# Tuning an antibody Fv against a DUF2442 domain-containing protein

The target, a bacterial DUF2442 domain-containing protein: MEKVIKVVPKEDFRLLITFNTGETKLFDARSYLEKGVFTKLKQPELFRQAYVAFDTVCWPGELDIAPETLYDASVPLSVCEDPPEYKSG

The starting Fv: VH: QITLKESGPTLVKPTQTLTLTCTFSGFSSDTGPGFASWIRQPPGKALEWLASISRSGYKNNNPSLKSRLTVTKDTSKNQVVLTMTNMDPVDTATYYCARFLHYPPSQGRLDIWGQGTLVTVSS VL: DIQMTQSPSSLSTSVGDRVTITCRASQDIDDNLAWYQQKPGKAPKLLIYAASNLQSGVASRFSGSGSGTDFTFTISSLQPEDVATYFCQQDSSRERTFGQGTKLEIK

The predicted pose of the binder on its target:
């Protein structure tokens, strides 16, 4: 059973996610931001407020993506480059 | 103003399946119901959490009851549905649905509750 | 699962008095604790969340404190409308367990 234990928001609406399996994977959220209430997260300042709760990735405004969706759609870091984190000025 | 209302049978026989519906009202367009929980309270006893469901449909069930519980949501109807199988007289309680907020500084809080519905399980 | 033990189970005191109710968790829950008020025949009402945060619309005489395993709920000056049962609830785990409640009465 996949559970999220850590999330790091990355540029271009991606998330670096560590699961209870010990795996760290990169999730591309862009397609998920096109529907309904998730369109609010196209604002990077809201997207980067991702946090772990309810065993998954959540955002303010009662938004979440199910942990099995995050696991199944993410790619292992060994297959891709680690994108930069959001940088504040 | 967001409000929640439980609906369903008030009397159930032992071994039957209970289905309760929580209807959310007062949402703006496209927000729909967010996170929700089901809680019960036997007469004169403590509250017991039953299950929670996220906006995406991810579910957590009370592990002592998890084989008996199903929580689903119908976003088009603004409804969250609890199904509990194999009812027994010890399951007699007031059943509540509540909105569950899940973001900092809170790890979770039940800020809006329905009025509750008493379900009696007897022959 | 995480057990929550409230003390006392009941309390009788006078209008204007300071009321203190405690809640102890069976393991460290950080500040993941909420307090609810429940009047007879009514649904619970959220008063305090994350141990010490006052819910919007709740009177300032209510407060909470604590972290780890020991938590305190306080009414600074008891009012007649505060007669109710008070519950703590942990949300450090998905199980979201409640304390057994404290019934508050006026002498």
């Amino acid at each position: 059973m996949e559970k999220v234990i850590k999330v790091v928001p990355k540029e271009d609406f991606r998330l670096l996610i560590t699961f209870n399996t010990g795996e760290t994977k990169l999730f591309d959220a862009r397609s998920y931001l096109e529907k309904g209430v998730f369109t609010k997260l196209k604002q990077p300042e809201l997207f980067r407020q991702a946090y772990v709760a309810f065993d998954t990735v959540c955002w303010p405004g009662e938004l979440d993506i199910a942990p099995e969706t995050l696991y199944d759609a993410s790619v292992p870091l060994s297959v891709c480059e680690d994108p930069p984190e959001y940088k504040s000025g | 103003q967001i409000t929640l209302k439980e609906s369903g049978p008030t009397l159930v026989k032992p071994t039957q399946t209970l289905t309760l519906t929580c209807t959310f009202s007062g949402f703006s367009s496209d927000t729909g119901p967010g996170f929700a929980s089901w809680i019960r309270q036997p007469p004169g006893k403590a509250l017991e959490w039953l299950a929670s469901i996220s906006r995406s449909g991810y579910k957590n069930n009370n592990p002592s009851l998890k084989s008996r519980l199903t929580v689903t949501k119908d976003t088009s109807k603004n409804q969250v549905v609890l199904t509990m199988t194999n009812m027994d007289p010890v399951d007699t309680a007031t059943y509540y649905c509540a909105r569950f907020l899940h973001y900092p500084p809170s790890q979770g809080r039940l800020d809006i509750w329905g009025q509750g519905t008493l379900v009696t399980v007897s022959s | 699962d995480i057990q929550m033990t409230q003390s006392p189970s009941s309390l009788s005191t006078s209008v204007g008095d300071r009321v203190t109710i405690t809640c102890r968790a069976s393991q460290d829950i950080d500040d993941n604790l909420a307090w609810y008020q429940q009047k007879p025949g009514k649904a619970p009402k959220l008063l305090i969340y994350a141990a010490s945060n006052l819910q919007s619309g709740v009177a300032s005489r209510f407060s909470g404190s604590g972290s780890g395993t020991d938590f305190t709920f306080t009414i600074s000056s008891l009012q007649p409308e505060d007669v109710a049962t008070y519950f703590c609830q942990q949300d450090s785990s998905r199980e979201r367990t409640f304390g057994q409640g404290t019934k508050l009465e006026i002498k």

All structures and outcomes here come from computed predictions, not from measurements.

## H:Arg99→Tyr

H:Arg99→Tyr weakened predicted affinity. (H: and L: mark the binder's heavy and light chains, each numbered sequentially.) It traded a positive charge in CDR-H3 for an aromatic ring. Neither this candidate nor the start could be placed reliably on the target, so contacts offered no explanation. The start remained the current lead.

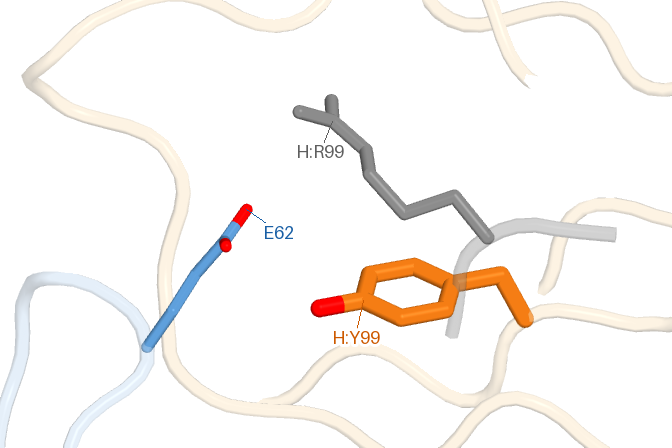
H:Arg99→Tyr with target Glu62, showing the old side chain in gray, the new one in orange and the target in blue. Throughout, dashed lines are the polar contacts of just the one model drawn; only those that persist from model to model count as bonds in the text.

## H:Tyr103→Phe

With H:Tyr103→Phe introduced, modelled binding was impaired. This CDR-H3 mutation kept the ring and removed its hydroxyl, but the docking was too uncertain to blame a lost hydrogen bond.

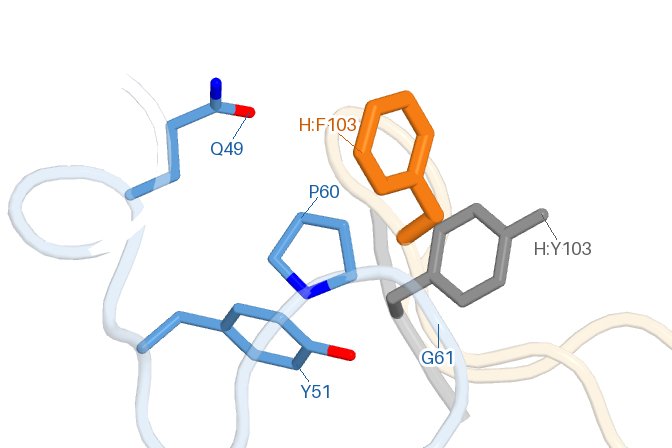
H:Tyr103→Phe with target Gln49, Tyr51, Pro60 and Gly61.

## H:Ser56→His

The H:Ser56→His candidate was a weaker predicted binder than the current lead. A small CDR-H2 side chain became a bulkier imidazole, and no clear binding mode emerged.

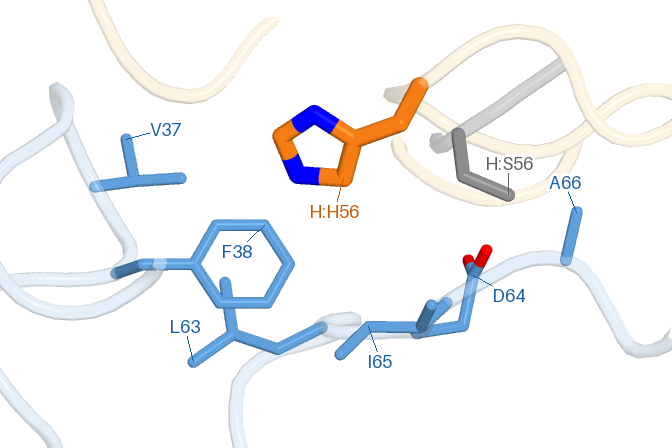
H:Ser56→His with target residues including Val37, Phe38 and Asp64.

## H:Phe35→Leu

For H:Phe35→Leu, the computed verdict was unfavorable. This CDR-H1 position stayed hydrophobic but lost its flat ring, and the interface remained unresolved.

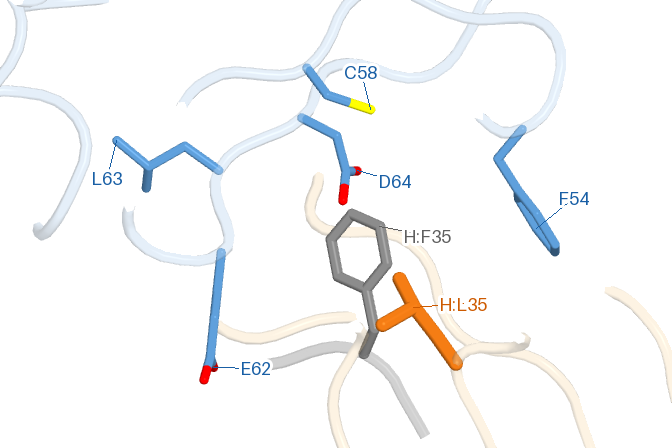
H:Phe35→Leu with target residues including Phe54, Glu62 and Asp64.

## H:Arg99→His

H:Arg99→His lowered expected affinity. Histidine is shorter than arginine and mostly neutral, so lost reach or charge may have mattered, though there were no dependable contacts to check.

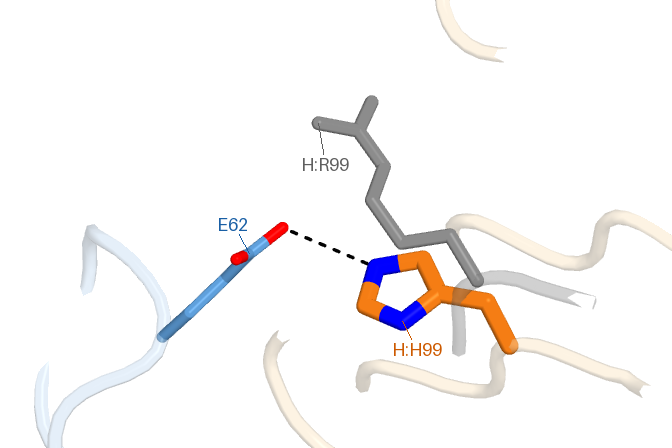
H:Arg99→His with target Glu62.

## H:Tyr58→Phe

Introducing H:Tyr58→Phe hurt predicted binding. The CDR-H2 ring lost its hydrogen-bonding group, but its partners were uncertain both before and after.

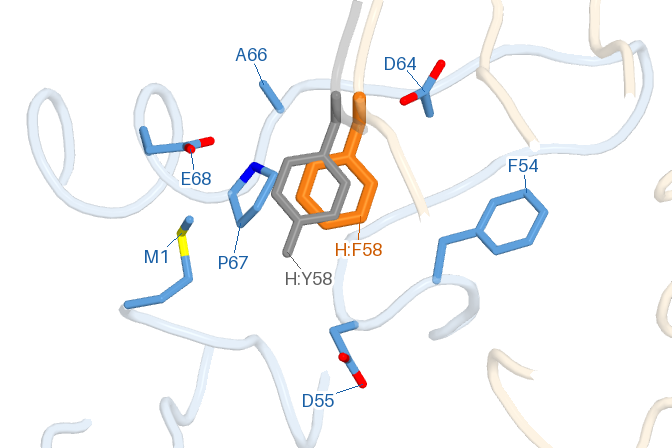
H:Tyr58→Phe with target residues including Phe54, Ala66 and Pro67.

## H:Phe35→Tyr/H:Ser54→Lys

Set against the current lead, H:Phe35→Tyr/H:Ser54→Lys was modelled as a weaker binder. It added a hydroxyl in CDR-H1 and a long, positive side chain in CDR-H2. The docking stayed ambiguous, and the two effects could not be separated.

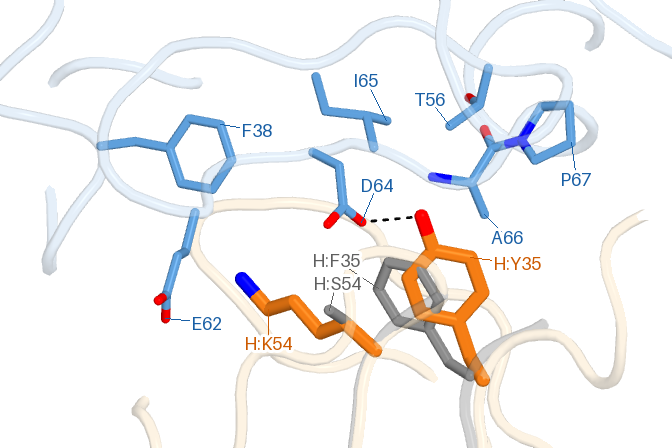
H:Phe35→Tyr/H:Ser54→Lys with target residues including Thr56, Glu62 and Asp64, the old binder overlaid on the new pose.

## H:Arg99→Ala

The prediction for H:Arg99→Ala was unfavorable. Trimming the side chain to a methyl group removed both charge and bulk, without settling the Fv on the target.

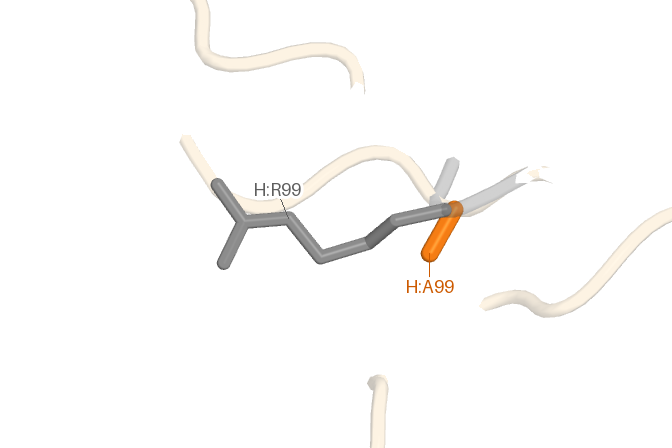
H:Arg99→Ala, with the old binder overlaid on the new pose and no target residue near enough to draw.

## H:Ser56→Tyr

H:Ser56→Tyr reduced computed affinity. Like histidine, tyrosine put a ring in place of serine. Together they suggested limited room here, although neither gave a trustworthy complex.

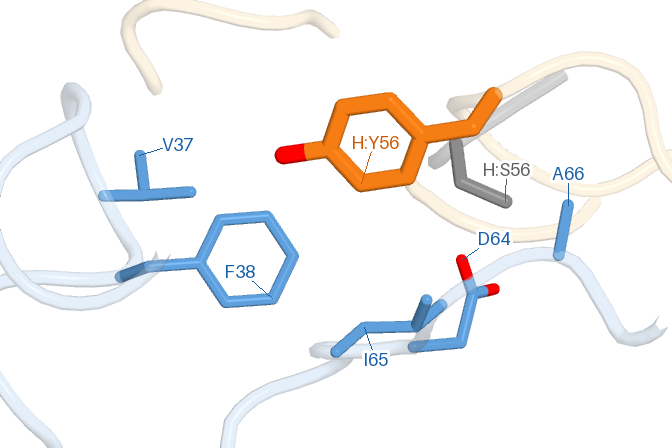
H:Ser56→Tyr with target residues including Val37, Phe38 and Asp64.

## H:Asp30→Met/H:Phe100→Arg

When H:Asp30→Met/H:Phe100→Arg was introduced, predicted binding suffered. Removing an acid from CDR-H1 and adding a base to CDR-H3 made the loops more positive. With the placement still doubtful, neither mutation could be singled out.

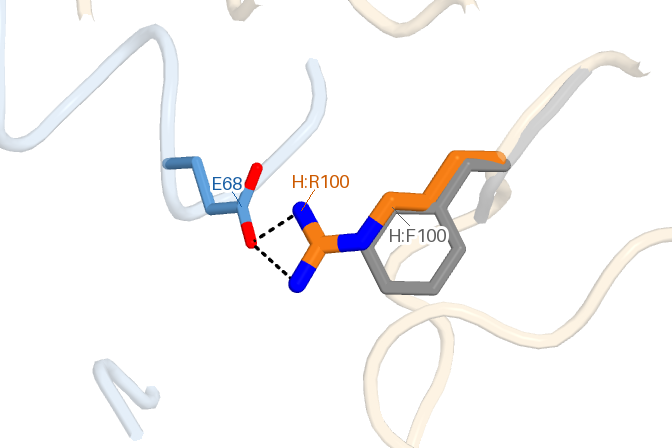
H:Phe100→Arg with target Glu68, the old binder overlaid on the new pose.

## H:Arg99→Asn

The H:Arg99→Asn candidate was expected to bind more weakly than the current lead, still the starting Fv. Its contacts were again unclear. Tyrosine, histidine, alanine and asparagine had all fallen short, suggesting a preference for a long, positive side chain.

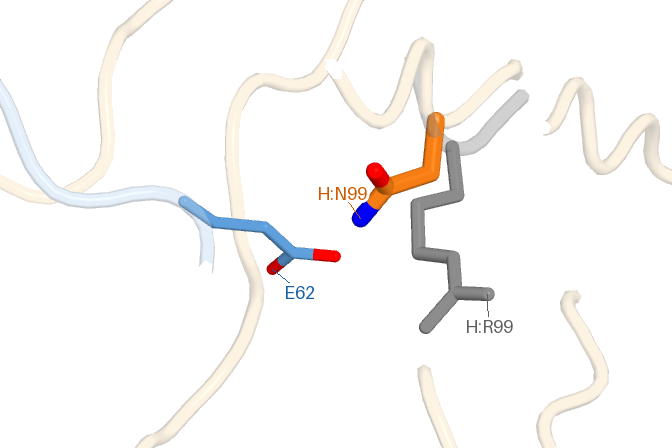
H:Arg99→Asn with target Glu62.

## H:Asn60→Tyr

For H:Asn60→Tyr, the computed verdict was favorable, and this candidate became the current lead. The Fv could now be placed on the target, yet the new CDR-H2 tyrosine made no consistent contact with it. Direct interactions therefore did not explain the gain.

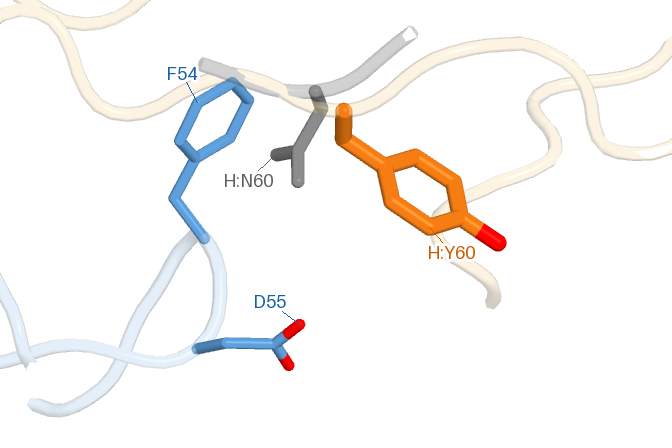
H:Asn60→Tyr with target Phe54 and Asp55.

## H:Tyr60→Asn/H:Phe100→Glu

H:Tyr60→Asn/H:Phe100→Glu improved predicted affinity and was carried forward. Neither of the old aromatic residues had steadily engaged the target. The restored H:Asn60 rested against target Phe54, while H:Glu100 only grazed target Phe54 and Glu62.

Elsewhere, H:Phe35, H:Arg55 and H:Arg99 gained packing against target Leu63, Val37 and Glu62, respectively. H:Ser56 lost its packing with target Asp64, as did H:His102 with target Ala53 and Cys58.

The reversion left H:Phe100→Glu as the only difference from the start, so that mutation accounted for the advantage over the starting Fv. Given its light contact, it may have acted through the shape of CDR-H3.

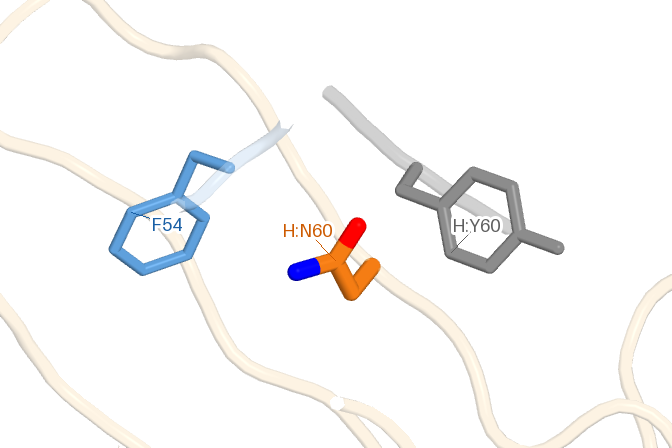
H:Tyr60→Asn with target Phe54.

## H:Ser54→Phe/H:Pro104→Leu

Introducing H:Ser54→Phe/H:Pro104→Leu severely impaired modelled binding. In the current lead, H:Ser54 lay against target Phe54 and hydrogen-bonded to target Asp64, while H:Pro104 in CDR-H3 leaned on target Tyr51. The candidate no longer docked convincingly. Phenylalanine cannot make serine's side-chain hydrogen bond, and leucine lacks proline's backbone constraint, so either or both could have been responsible.

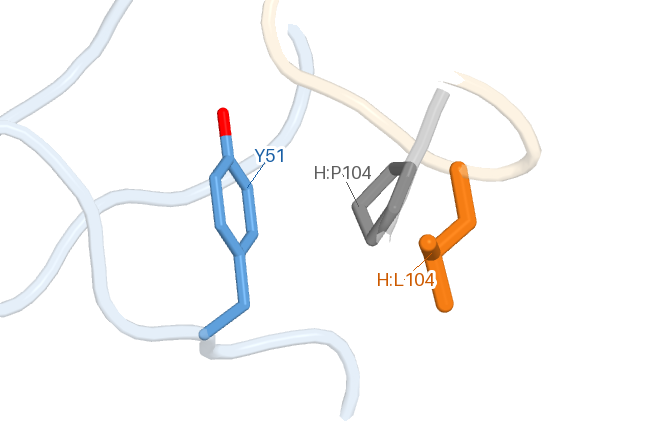
H:Pro104→Leu with target Tyr51, the candidate overlaid on the earlier design's pose.

## H:Asn60→Arg

Compared with the current lead, H:Asn60→Arg was a weaker predicted binder. Arginine still touched target Phe54, but other contacts shifted. H:His102 lost its hydrogen bond and packing with target Tyr51, and H:Phe35 parted from target Leu63.

In exchange, H:His102 met target Ala53, H:Arg55 hydrogen-bonded to the backbone of target Gly61, and the H:Tyr103 backbone bonded to target Tyr51. This mixed trade did not clearly explain the decline.

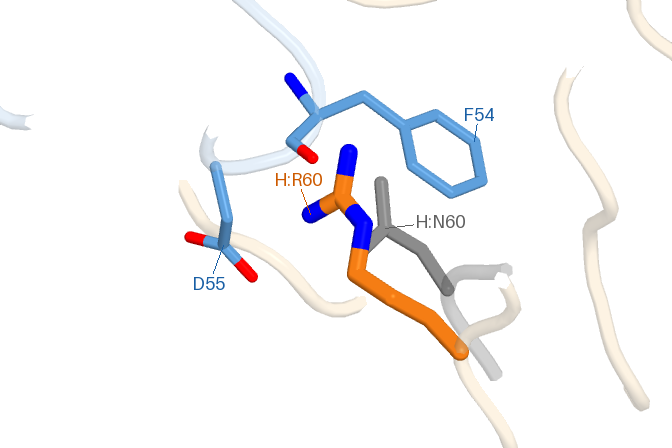
H:Asn60→Arg with target Phe54 and Asp55.

## H:Pro104→Glu

The prediction for H:Pro104→Glu was strongly unfavorable. Proline had sat against target Tyr51, whereas the glutamate candidate had no well-defined binding mode. Proline rings pair well with aromatic faces and stiffen loops. Losing either property would fit this result and that of the earlier pair containing H:Leu104.

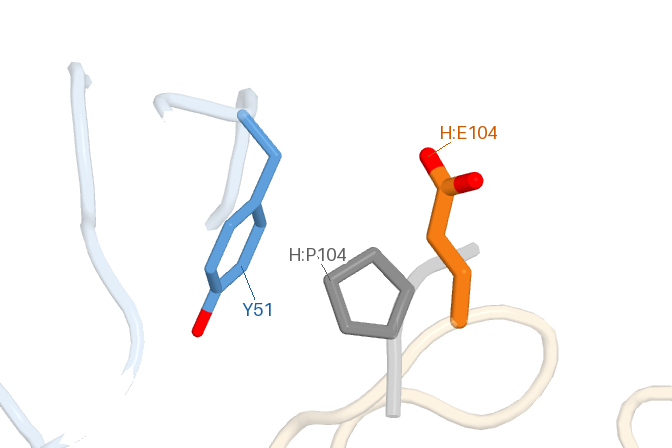
H:Pro104→Glu with target Tyr51.

## H:Pro105→Gly

H:Pro105→Gly greatly improved predicted affinity and became the current lead. This CDR-H3 proline had made no lasting target contact, but glycine formed a backbone-to-backbone hydrogen bond with Val52, in a target strand. Glycine offers an amide hydrogen and a flexibility that proline lacks, which probably helped the loop line up with that strand.

H:Arg55 also gained a hydrogen bond to the backbone of target Gly61, while H:Ser56 and H:Tyr58 settled against target Asp64 and Thr56, respectively. H:Phe35 gave up its packing with target Cys58 and Leu63 and its backbone hydrogen bond to target Glu62.

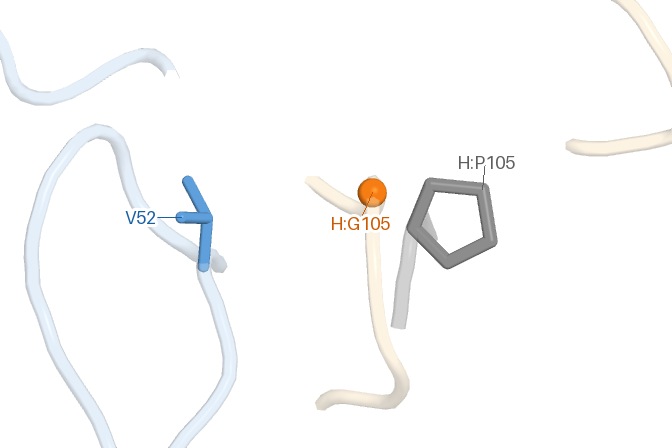
H:Pro105→Gly with target Val52, the old binder overlaid on the new pose.

## The best design: H:Phe100→Glu/H:Pro105→Gly

The best candidate carried H:Phe100→Glu/H:Pro105→Gly. It ranked far above the start, and its interface was predicted with confidence.

Its sequence: VH: QITLKESGPTLVKPTQTLTLTCTFSGFSSDTGPGFASWIRQPPGKALEWLASISRSGYKNNNPSLKSRLTVTKDTSKNQVVLTMTNMDPVDTATYYCARELHYPGSQGRLDIWGQGTLVTVSS VL: DIQMTQSPSSLSTSVGDRVTITCRASQDIDDNLAWYQQKPGKAPKLLIYAASNLQSGVASRFSGSGSGTDFTFTISSLQPEDVATYFCQQDSSRERTFGQGTKLEIK

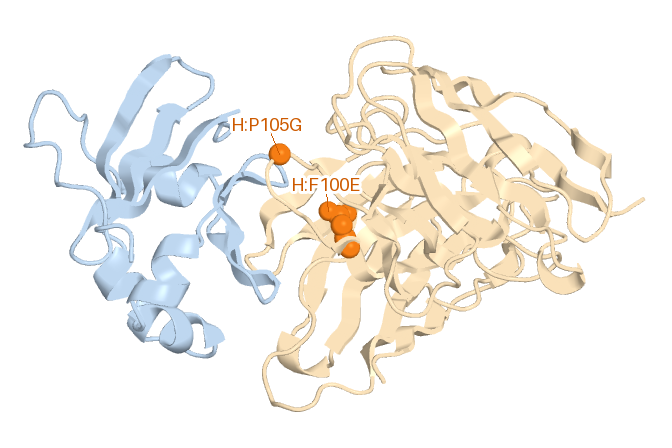
The whole final complex, with the target in pale blue, the binder in pale orange and the H:Phe100→Glu/H:Pro105→Gly positions as orange spheres.

## What this target wants from a binder

The predictions favored a binder that surrounded target Phe54. In the final model, that loop residue was met by the rings of H:Phe35, H:Tyr58 and H:His102, together with the polar H:Ser52, H:Ser54, H:Asn60 and H:Glu100. H:Tyr58 also reached target Ala66 and Pro67, while H:Thr31 and H:Arg55 covered target Val37.

The nearby acids were matched by positive charges and hydrogen-bond donors. Target Glu62 formed a salt bridge with H:Arg99, which may explain why every replacement tried there fared worse. Target Asp64 accepted hydrogen bonds from the small H:Ser54 and H:Ser56. Target Asp55 paired with H:Gln107 and L:Arg94, although that arginine also lay near the like-charged target Lys3.

In CDR-H3, the predictions favored glutamate over phenylalanine at H:100, proline at H:104 against target Tyr51, and glycine at H:105, with the backbones of H:Gly105 and H:Ser106 bonding to those of target Val52 and Phe54. They argued against replacing H:Pro104, keeping proline at H:105 or putting arginine at H:60. More tentatively, because those complexes were uncertain, they disfavored rings at H:56, leucine at H:35, and removing the charge of H:Arg99 or the hydroxyl of H:Tyr58 or H:Tyr103.